# Mutating a minibinder against a Butyrivibrio DUF3795 protein

The starting design was an 85-residue minibinder that laid helices 2 and 3 against its target, a DUF3795 domain-containing protein from an unclassified Butyrivibrio. All structures and effects on binding described here were computed, and none has been tested experimentally.

Target sequence: MPFSRHWIMHIEAMRRIKNKLCKIARKGVDPVAYCGFSCNHCFLSEWCGSCRTKHNVCSFATCAEDRICPNVRCCKEKDLDGCYECDELENCNKGFYIPSNDGANAAKGQALYIRKYGKKEFLKVHDRLHEKYDFQKTQEVLGQDYKEGLRILEESYME

Starting binder: MTDEEIDKIVKKFEKEFDELFKKAKESEEYREKLIEWLADGPTKFLEKFLEEAEKEGKDELTERQMEAVSTLFYQIDKAALLIND

Structure prediction before any mutation:
């Protein structure tokens, strides 16, 4: 069924306002999510206010009943900067790391890289990978096995 | 607009959203009404925050305004998930 012109105009209006507010919300905010994703290259970057924002305006958290990503909740309870500071990282299946989530392995490998080399080095390597791959391809390359994803990030650093 | 006025309006939107979203889960007609309501209510309300900031030459919002943004983004995102379902 074709959508009415009126419906399309409503969707575009909401999109425009949301995008402007997301840019305000993310101003000066750490682009590295608690779980190890980079907001600089996320497919939701124009729609998501980021989990690092003061008010937690993350679009992925919409799937949680209380609007708080379990990774964010856990990190705040443990007083961690992110999952990359957690001793349980490798064995964690909370939130975004739930094995059925397509991005779980990539996020975990990225978080392990951040733990080892820091966020600054991670952003550099991740930006280099995105010179070759879009978001979907990056998730495929890094997401087969989190240990292999870590090795791929390490190899990209050396290049 | 005062923080108290923002709180009252957001609470009203939350109540109306809950009622309309429940119906929209079961009816395409109410999915259209939900989108129209979001565009005419919450979205226009949030747009006022941007207009006020622009008039004042600011590129930031107050704490209470950002709390409202967080709450009303949730409504927009939930509706988007439902429509694509």
């Amino acid at each position: 069924m074709p959508f009415s012109r009126h419906w399309i105009m409503h969707i575009e209006a909401m999109r425009r306002i949301k995008n402007k507010l997301c840019k305000i919300a993310r101003k000066g905010v750490d682009p590295v999510a608690y779980c190890g994703f980079s907001c600089n290259h996320c497919f939701l970057s124009e729609w998501c206010g980021s989990c690092r924002t003061k008010h937690n305006v993350c679009s992925f958290a919409t799937c949680a009943e209380d609007r708080i990503c379990p990774n964010v909740r856990c990190c705040k309870e443990k007083d961690l900067d992110g999952c990359y500071e957690c001793d349980e990282l490798e064995n964690c299946n909370k939130g975004f790391y739930i094995p059925s989530n397509d991005g779980a392995n990539a996020a975990k490998g990225q978080a392990l890289y951040i733990r080892k080399y820091g966020k600054k080095e991670f952003l550099k390597v991740h930006d280099r990978l995105h010179e070759k791959y879009d978001f979907q391809k990056t998730q495929e390359v890094l997401g087969q096995d989190y240990k292999e994803g870590l090795r791929i990030l390490e190899e990209s650093y050396m290049e | 607009m005062t923080d108290e006025e923002i709180d009252k309006i957001v609470k009203k939107f939350e109540k109306e959203f809950d009622e309309l979203f429940k119906k929209a889960k079961e009816s395409e007609e109410y999915r259209e009404k939900l989108i129209e309501w979001l565009a005419d209510g919450p979205t226009k309300f949030l747009e006022k925050f941007l207009e006020e900031a622009e008039k004042e030459g600011k590129d930031e919002l107050t704490e209470r305004q950002m709390e409202a943004v967080s709450t009303l983004f949730y409504q927009i995102d939930k509706a988007a998930l439902l429509i694509n379902d």

Binder helix 2 ran along a largely hydrophobic stripe formed by target W7, H10, M14, I17 and L21. Helix 3 set F73 against target K18, L21, C22 and V57, and made polar contacts through E63, S70 and D77 with the target stretch from K54 to T62. Each mutant was made from and compared with the reference, the best design so far, which at first was this one.

## 1. S70D/F73L

Following S70D/F73L, the complex was predicted to show severely impaired binding. Binder S70 had hydrogen-bonded to the backbone of target H55, and F73 had filled the patch around target L21 and V57. The mutant could not be placed reliably, so an awkward new charge and the lost aromatic ring both remained possible causes.

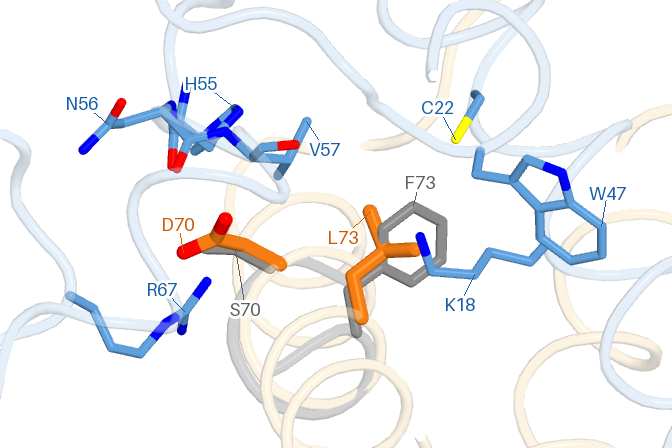
S70D/F73L laid onto the reference pose near target K18, C22, H55 and V57, with old side chains gray, new ones orange and target residues blue. In every panel, a dashed line is a polar contact in that particular model; the text goes by what most predictions agree on, which may be fewer bonds.

## 2. F73H/D77I

In the F73H/D77I mutant, the modelled association with the target was weaker than in the reference. Binder H73 found hydrogen bonds to target K18 and S59 but gave up L21 and C22. I77 lay against target W47 and T62, without the aspartate's hydrogen bonds or its salt bridge to K18. The swap seemed to put polar and hydrophobic groups the wrong way round.

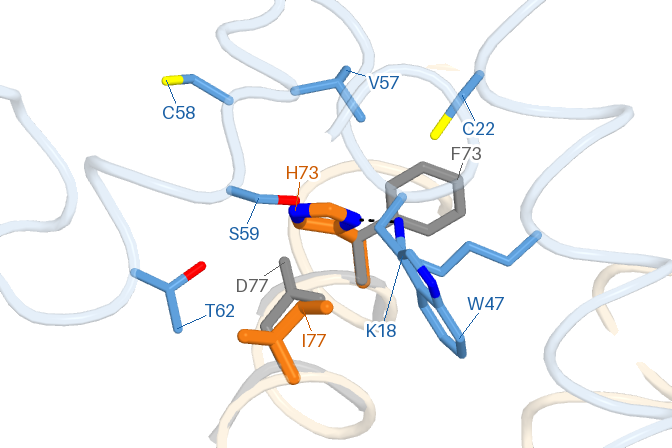
F73H/D77I among target K18, C22, W47, V57, S59 and T62.

## 3. L38W/L50Y

Computed against the reference, L38W/L50Y came out negative for binding. Binder W38 still met target M14, and Y50 added target I24 to the leucine's partners, I17, K20 and L21. However, binder I35, T43 and V69 lost touch with target M14, I17 and L21, respectively, suggesting that the added bulk held neighbouring side chains off the stripe.

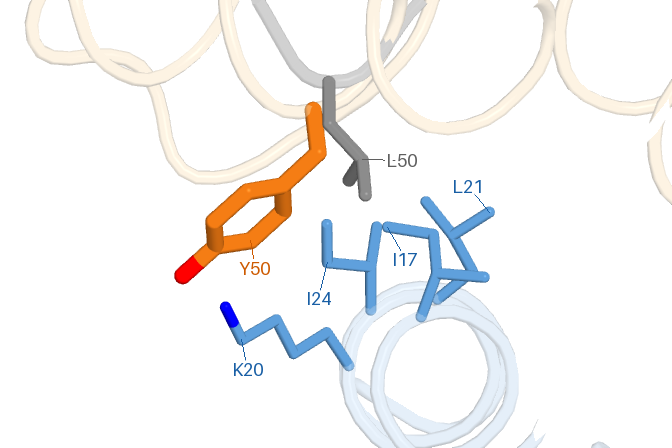
L50Y beside target I17, K20, L21 and I24.

## 4. I35P/K78M

I35P/K78M registered essentially no change from the reference in predicted binding. Binder P35 kept target W7 but lost M14, while M78 rested on target T62 as the lysine had. The salt bridge from binder E47 to target R16 also went. Proline usually strains a helix, so the tolerance was surprising, but the pair was not carried forward.

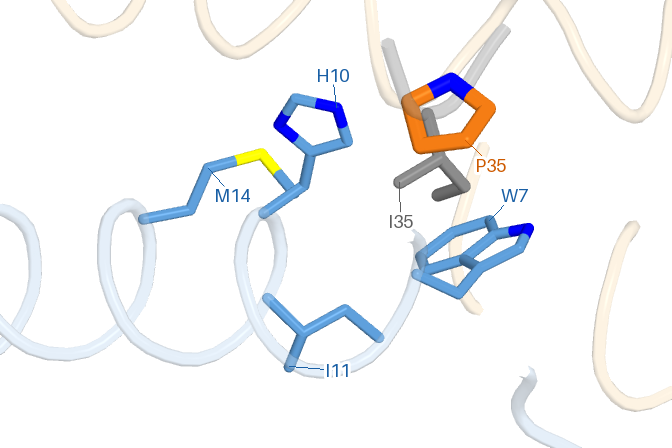
I35P near target W7, H10, I11 and M14.

## 5. E63S/M66S

After E63S/M66S, predicted binding fell sharply. Binder E63 had formed a salt bridge with target K54 and a hydrogen bond to H55, while M66 had lain against target A25 and H55. Serine offered neither the charge nor the reach, which might explain why no convincing arrangement of the complex emerged.

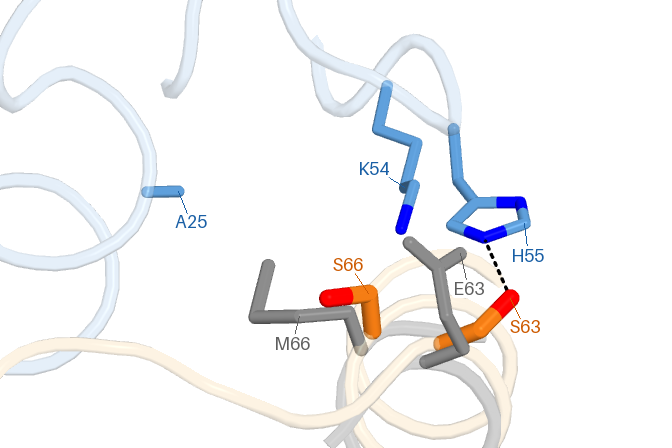
E63S/M66S with target A25, K54 and H55.

## 6. I35Q/E36Y

With I35Q/E36Y, the binder was expected to hold the target about as strongly as the reference did. Neither new side chain kept a steady partner, where the old pair had covered target W7, H10 and M14. The neighbourhood rearranged, with backbone hydrogen bonds appearing from binder L38 to target H10 and from binder A39 to target I11. These may have offset the lost packing, and the reference stood.

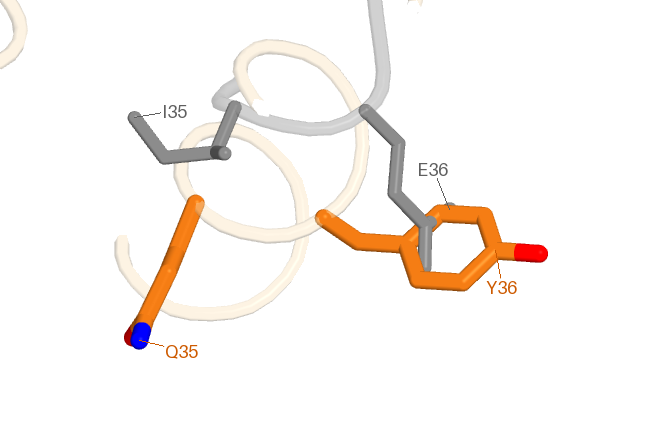
I35Q/E36Y with the old binder laid onto the new pose and no target residue close enough to draw.

## 7. E63Q/L81R

Set against the reference, E63Q/L81R was strongly negative for computed binding. Glutamine kept the size of binder E63 but removed the charge that paired with target K54, and arginine put a charge where L81 had touched target T62. With no trustworthy model of the complex, the two effects could not be separated.

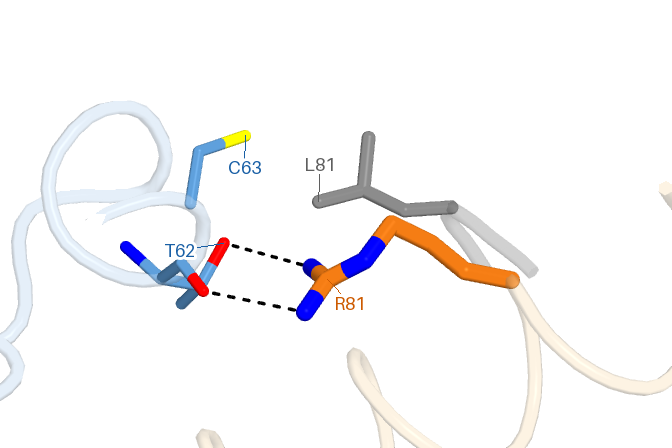
L81R next to target T62 and C63.

## 8. I35L/E36D

I35L/E36D amounted to no real change from the reference in modelled binding, and was not kept. Binder L35 retained target W7 but not M14, and the shorter D36 only grazed target H6, W7 and H10. The salt bridge between binder E47 and target R16 disappeared again. This end of helix 2 appeared forgiving.

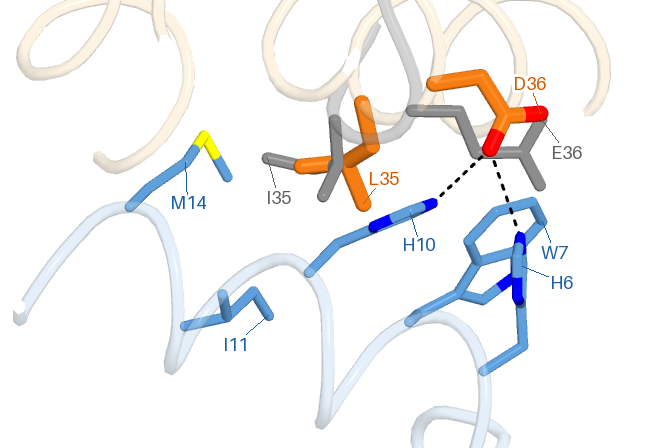
I35L/E36D facing target H6, W7, H10, I11 and M14.

## 9. E36V/S70N

Following E36V/S70N, the modelled complex showed greatly impaired binding. Binder V36 hardly reached target H10, while N70 preserved the hydrogen bond to the backbone of target H55. Nearby, binder D77 lost its hydrogen bond to target S59. Since position 36 had tolerated other residues, the larger side chain at 70 was the likelier cause, although the contacts did not explain so large a drop.

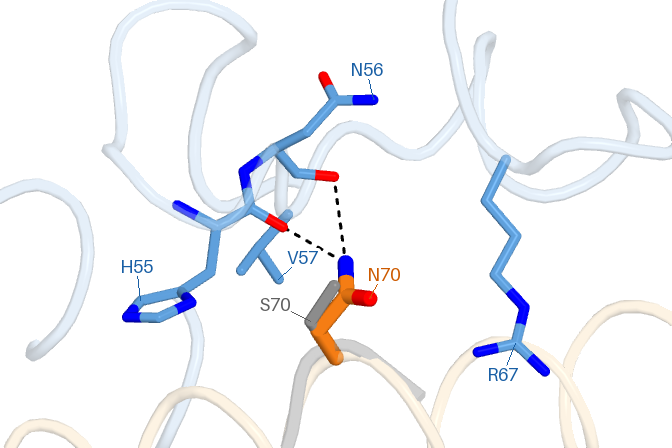
S70N beside target H55, N56, V57 and R67.

## 10. L50D/E63W

In the L50D/E63W mutant, predicted binding was far weaker than in the reference, and the binder found no dependable position. Aspartate put a charge where binder L50 had nestled among target I17, K20 and L21, and tryptophan removed the acid facing target K54. Either might have been enough.

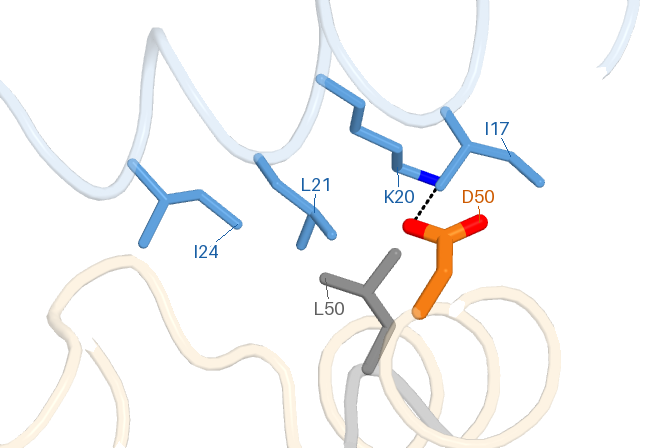
L50D with target I17, K20, L21 and I24.

## 11. E63Q/K78E

The computed comparison of E63Q/K78E with the reference was heavily negative for binding. No reliable complex was obtained. Binder K78 had touched target T62, and reversing its charge may have contributed. Still, every mutant lacking an acid at binder position 63 had now fared very badly, which pointed to the salt bridge with target K54.

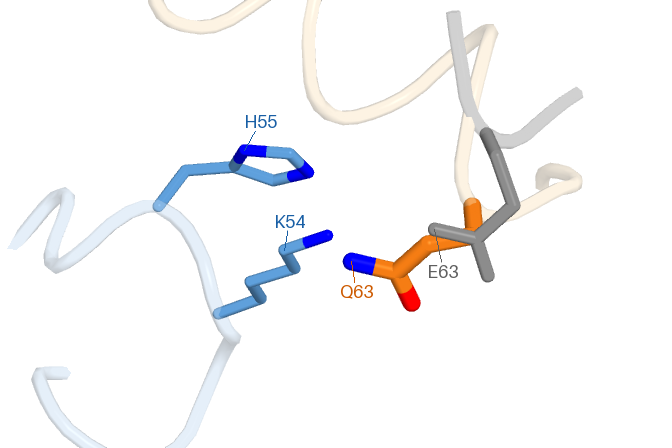
E63Q opposite target K54 and H55.

## 12. E47I/E67N

E47I/E67N marked a large predicted regression from the reference, leaving the binding mode uncertain. Binder E47 had paired with target R16 and leaned on I17, whereas E67 had only brushed target H55. The R16 bridge had vanished harmlessly in other mutants, so the old contacts gave no clear explanation.

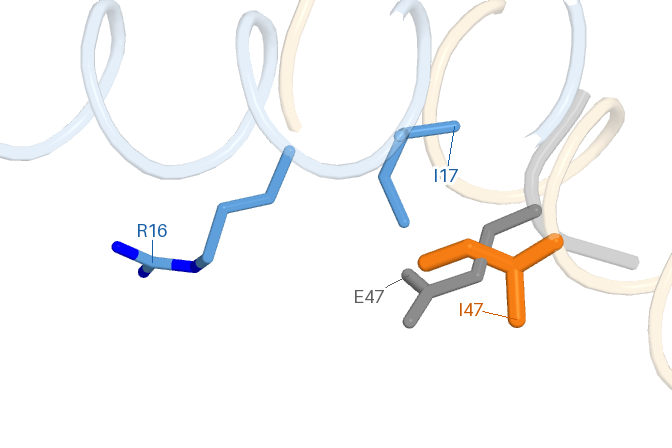
E47I near target R16 and I17.

## 13. A39D/E47L

After A39D/E47L, the complex was predicted to bind less well. Binder A39 had sat against target H10, but D39 had no lasting partner. L47 kept target I17 without the bridge to R16. Binder I35 and L38 also came off target M14, and a new salt bridge from binder E54 to target K20 apparently did not compensate. A carboxylate at 39 may have suited the hydrophobic stripe poorly.

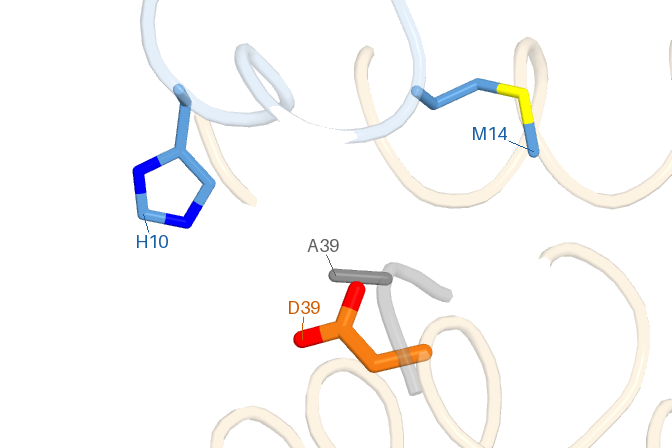
A39D beside target H10 and M14.

## 14. L50F/V69M

With L50F/V69M, the modelled hold on the target was much weaker than in the reference. Binder F50 reached target I24 but left L21, while M69 kept target L21 and added V57. As with the earlier tyrosine at 50, larger side chains brought new contacts and a poorer result, suggesting that fit around target L21 mattered more than bulk.

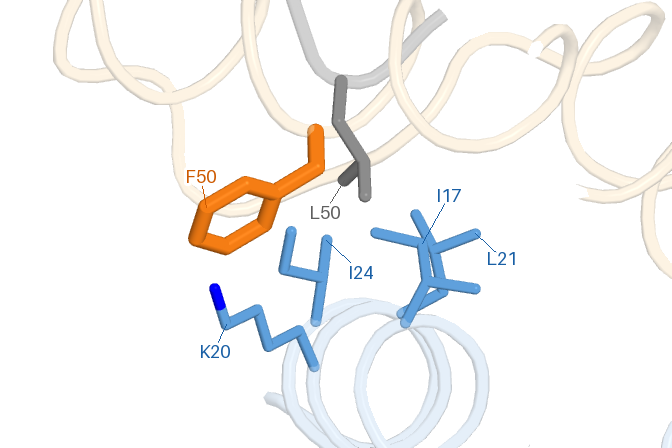
L50F among target I17, K20, L21 and I24.

## 15. E32R/E63D

Computed against the reference, E32R/E63D was roughly flat for binding and was not adopted. Binder R32 only skimmed target W7, on which the glutamate had rested. D63 lost the packing against target K54 and the hydrogen bond to H55, yet kept the K54 salt bridge. This supported the inference that negative charge was what position 63 chiefly supplied.

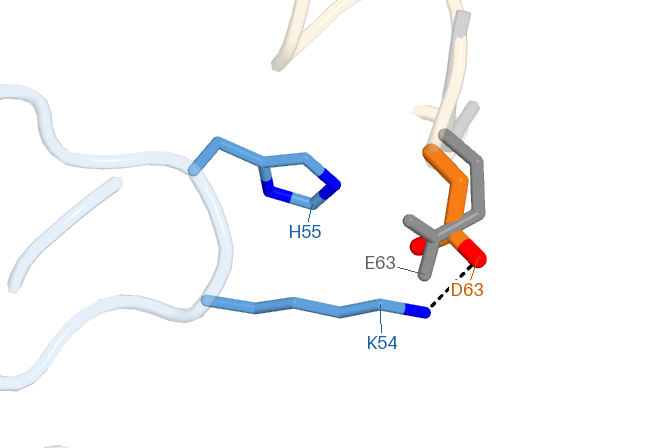
E63D with target K54 and H55.

## 16. T71I/I76M

T71I/I76M was a predicted improvement on the reference and replaced it. The direct contacts hardly changed: binder I71 just brushed target R67, as the threonine had, and M76 still lay on target K18. Elsewhere, binder E63 gained a backbone hydrogen bond with target H55, and binder Y74 one to the backbone of target E65. The bridge to target R16 and the hydrogen bond from binder D77 to target T62 were lost. Helix 3 may have settled more favourably, but neither mutation could be credited alone.

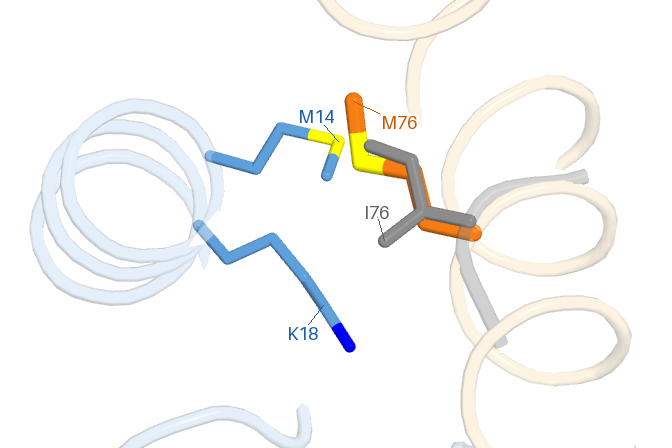
I76M near target M14 and K18.

## 17. E28L/I83V

Following E28L/I83V, added on top of T71I/I76M, the complex showed improved predicted binding, and this mutant became the reference. Binder position 28 had no steady target partner before or after, and V83 met target W7 as the isoleucine had. Target H55 even lost its contact with binder M66 and a hydrogen bond from binder E63. The contacts did not account for the gain.

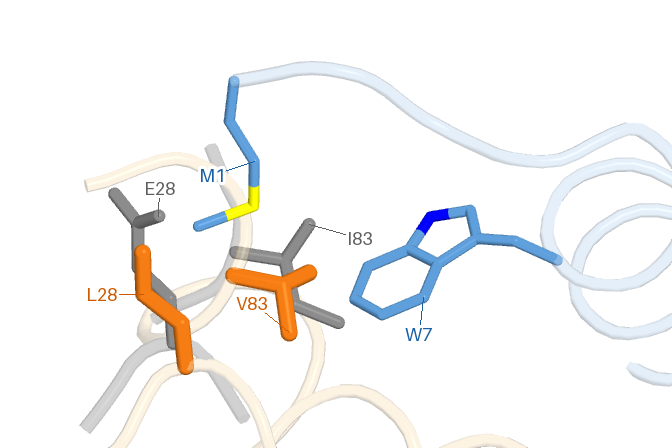
E28L/I83V with target M1 and W7.

## 18. S70D/I71T

In the S70D/I71T mutant, binding was computed to be far weaker than in the new reference. Binder S70 had been hydrogen-bonded to target R67 and the backbone of H55, whereas D70 merely pressed against target H55 and V57. Restoring threonine at 71 removed the packing that I71 had by then established with target R67. The recurring losses when S70 was replaced suggested that this loop favoured a small hydroxyl, though the reversion may also have cost something.

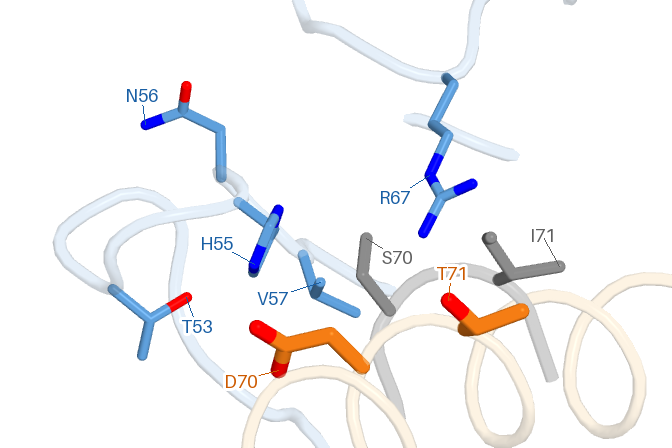
S70D/I71T beside target T53, H55, N56, V57 and R67.

## The resulting design

The best design overall was mutant 17, carrying E28L/T71I/I76M/I83V. It was predicted to bind better than the start, with a confidently modelled interface.

Final binder: MTDEEIDKIVKKFEKEFDELFKKAKESLEYREKLIEWLADGPTKFLEKFLEEAEKEGKDELTERQMEAVSILFYQMDKAALLVND

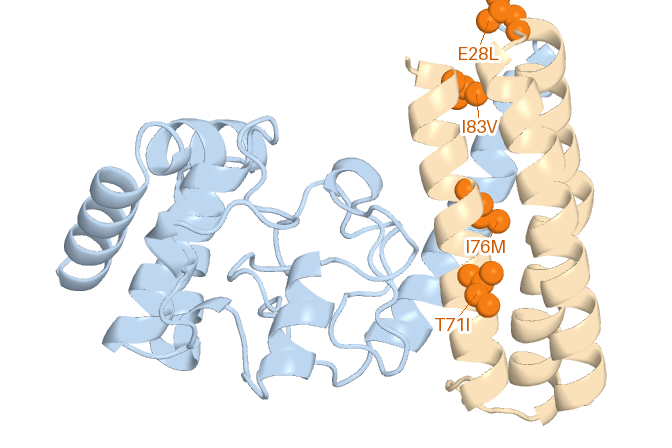
The whole final complex, with the target pale blue, the binder pale orange and the side chains of E28L/T71I/I76M/I83V as orange spheres.

## What this target wants from a binder

Because mutations always came in pairs, preferences at single positions remained inferences. The predictions most consistently favoured an acid at binder 63, either glutamate or aspartate, facing target K54, and serine at 70 against the backbone of target H55. They also favoured keeping binder F73 in the hydrophobic patch at target L21, C22 and V57, with binder D77 engaging target K18 and S59.

Along the target's hydrophobic stripe, the models preferred modest nonpolar side chains, namely binder A39, L50 and V69. They also favoured retaining binder E47, although its salt bridge seemed dispensable. Binder positions 32, 35 and 36 tolerated variety, and the predicted gains came from I71 with M76 and from L28 with V83, which left the central side chains in place. The changes to avoid, on these predictions, were removing the charge at 63, putting aspartate or asparagine at 70, replacing the phenylalanine at 73, and placing an aromatic ring at 50 or an acid at 39 or 50.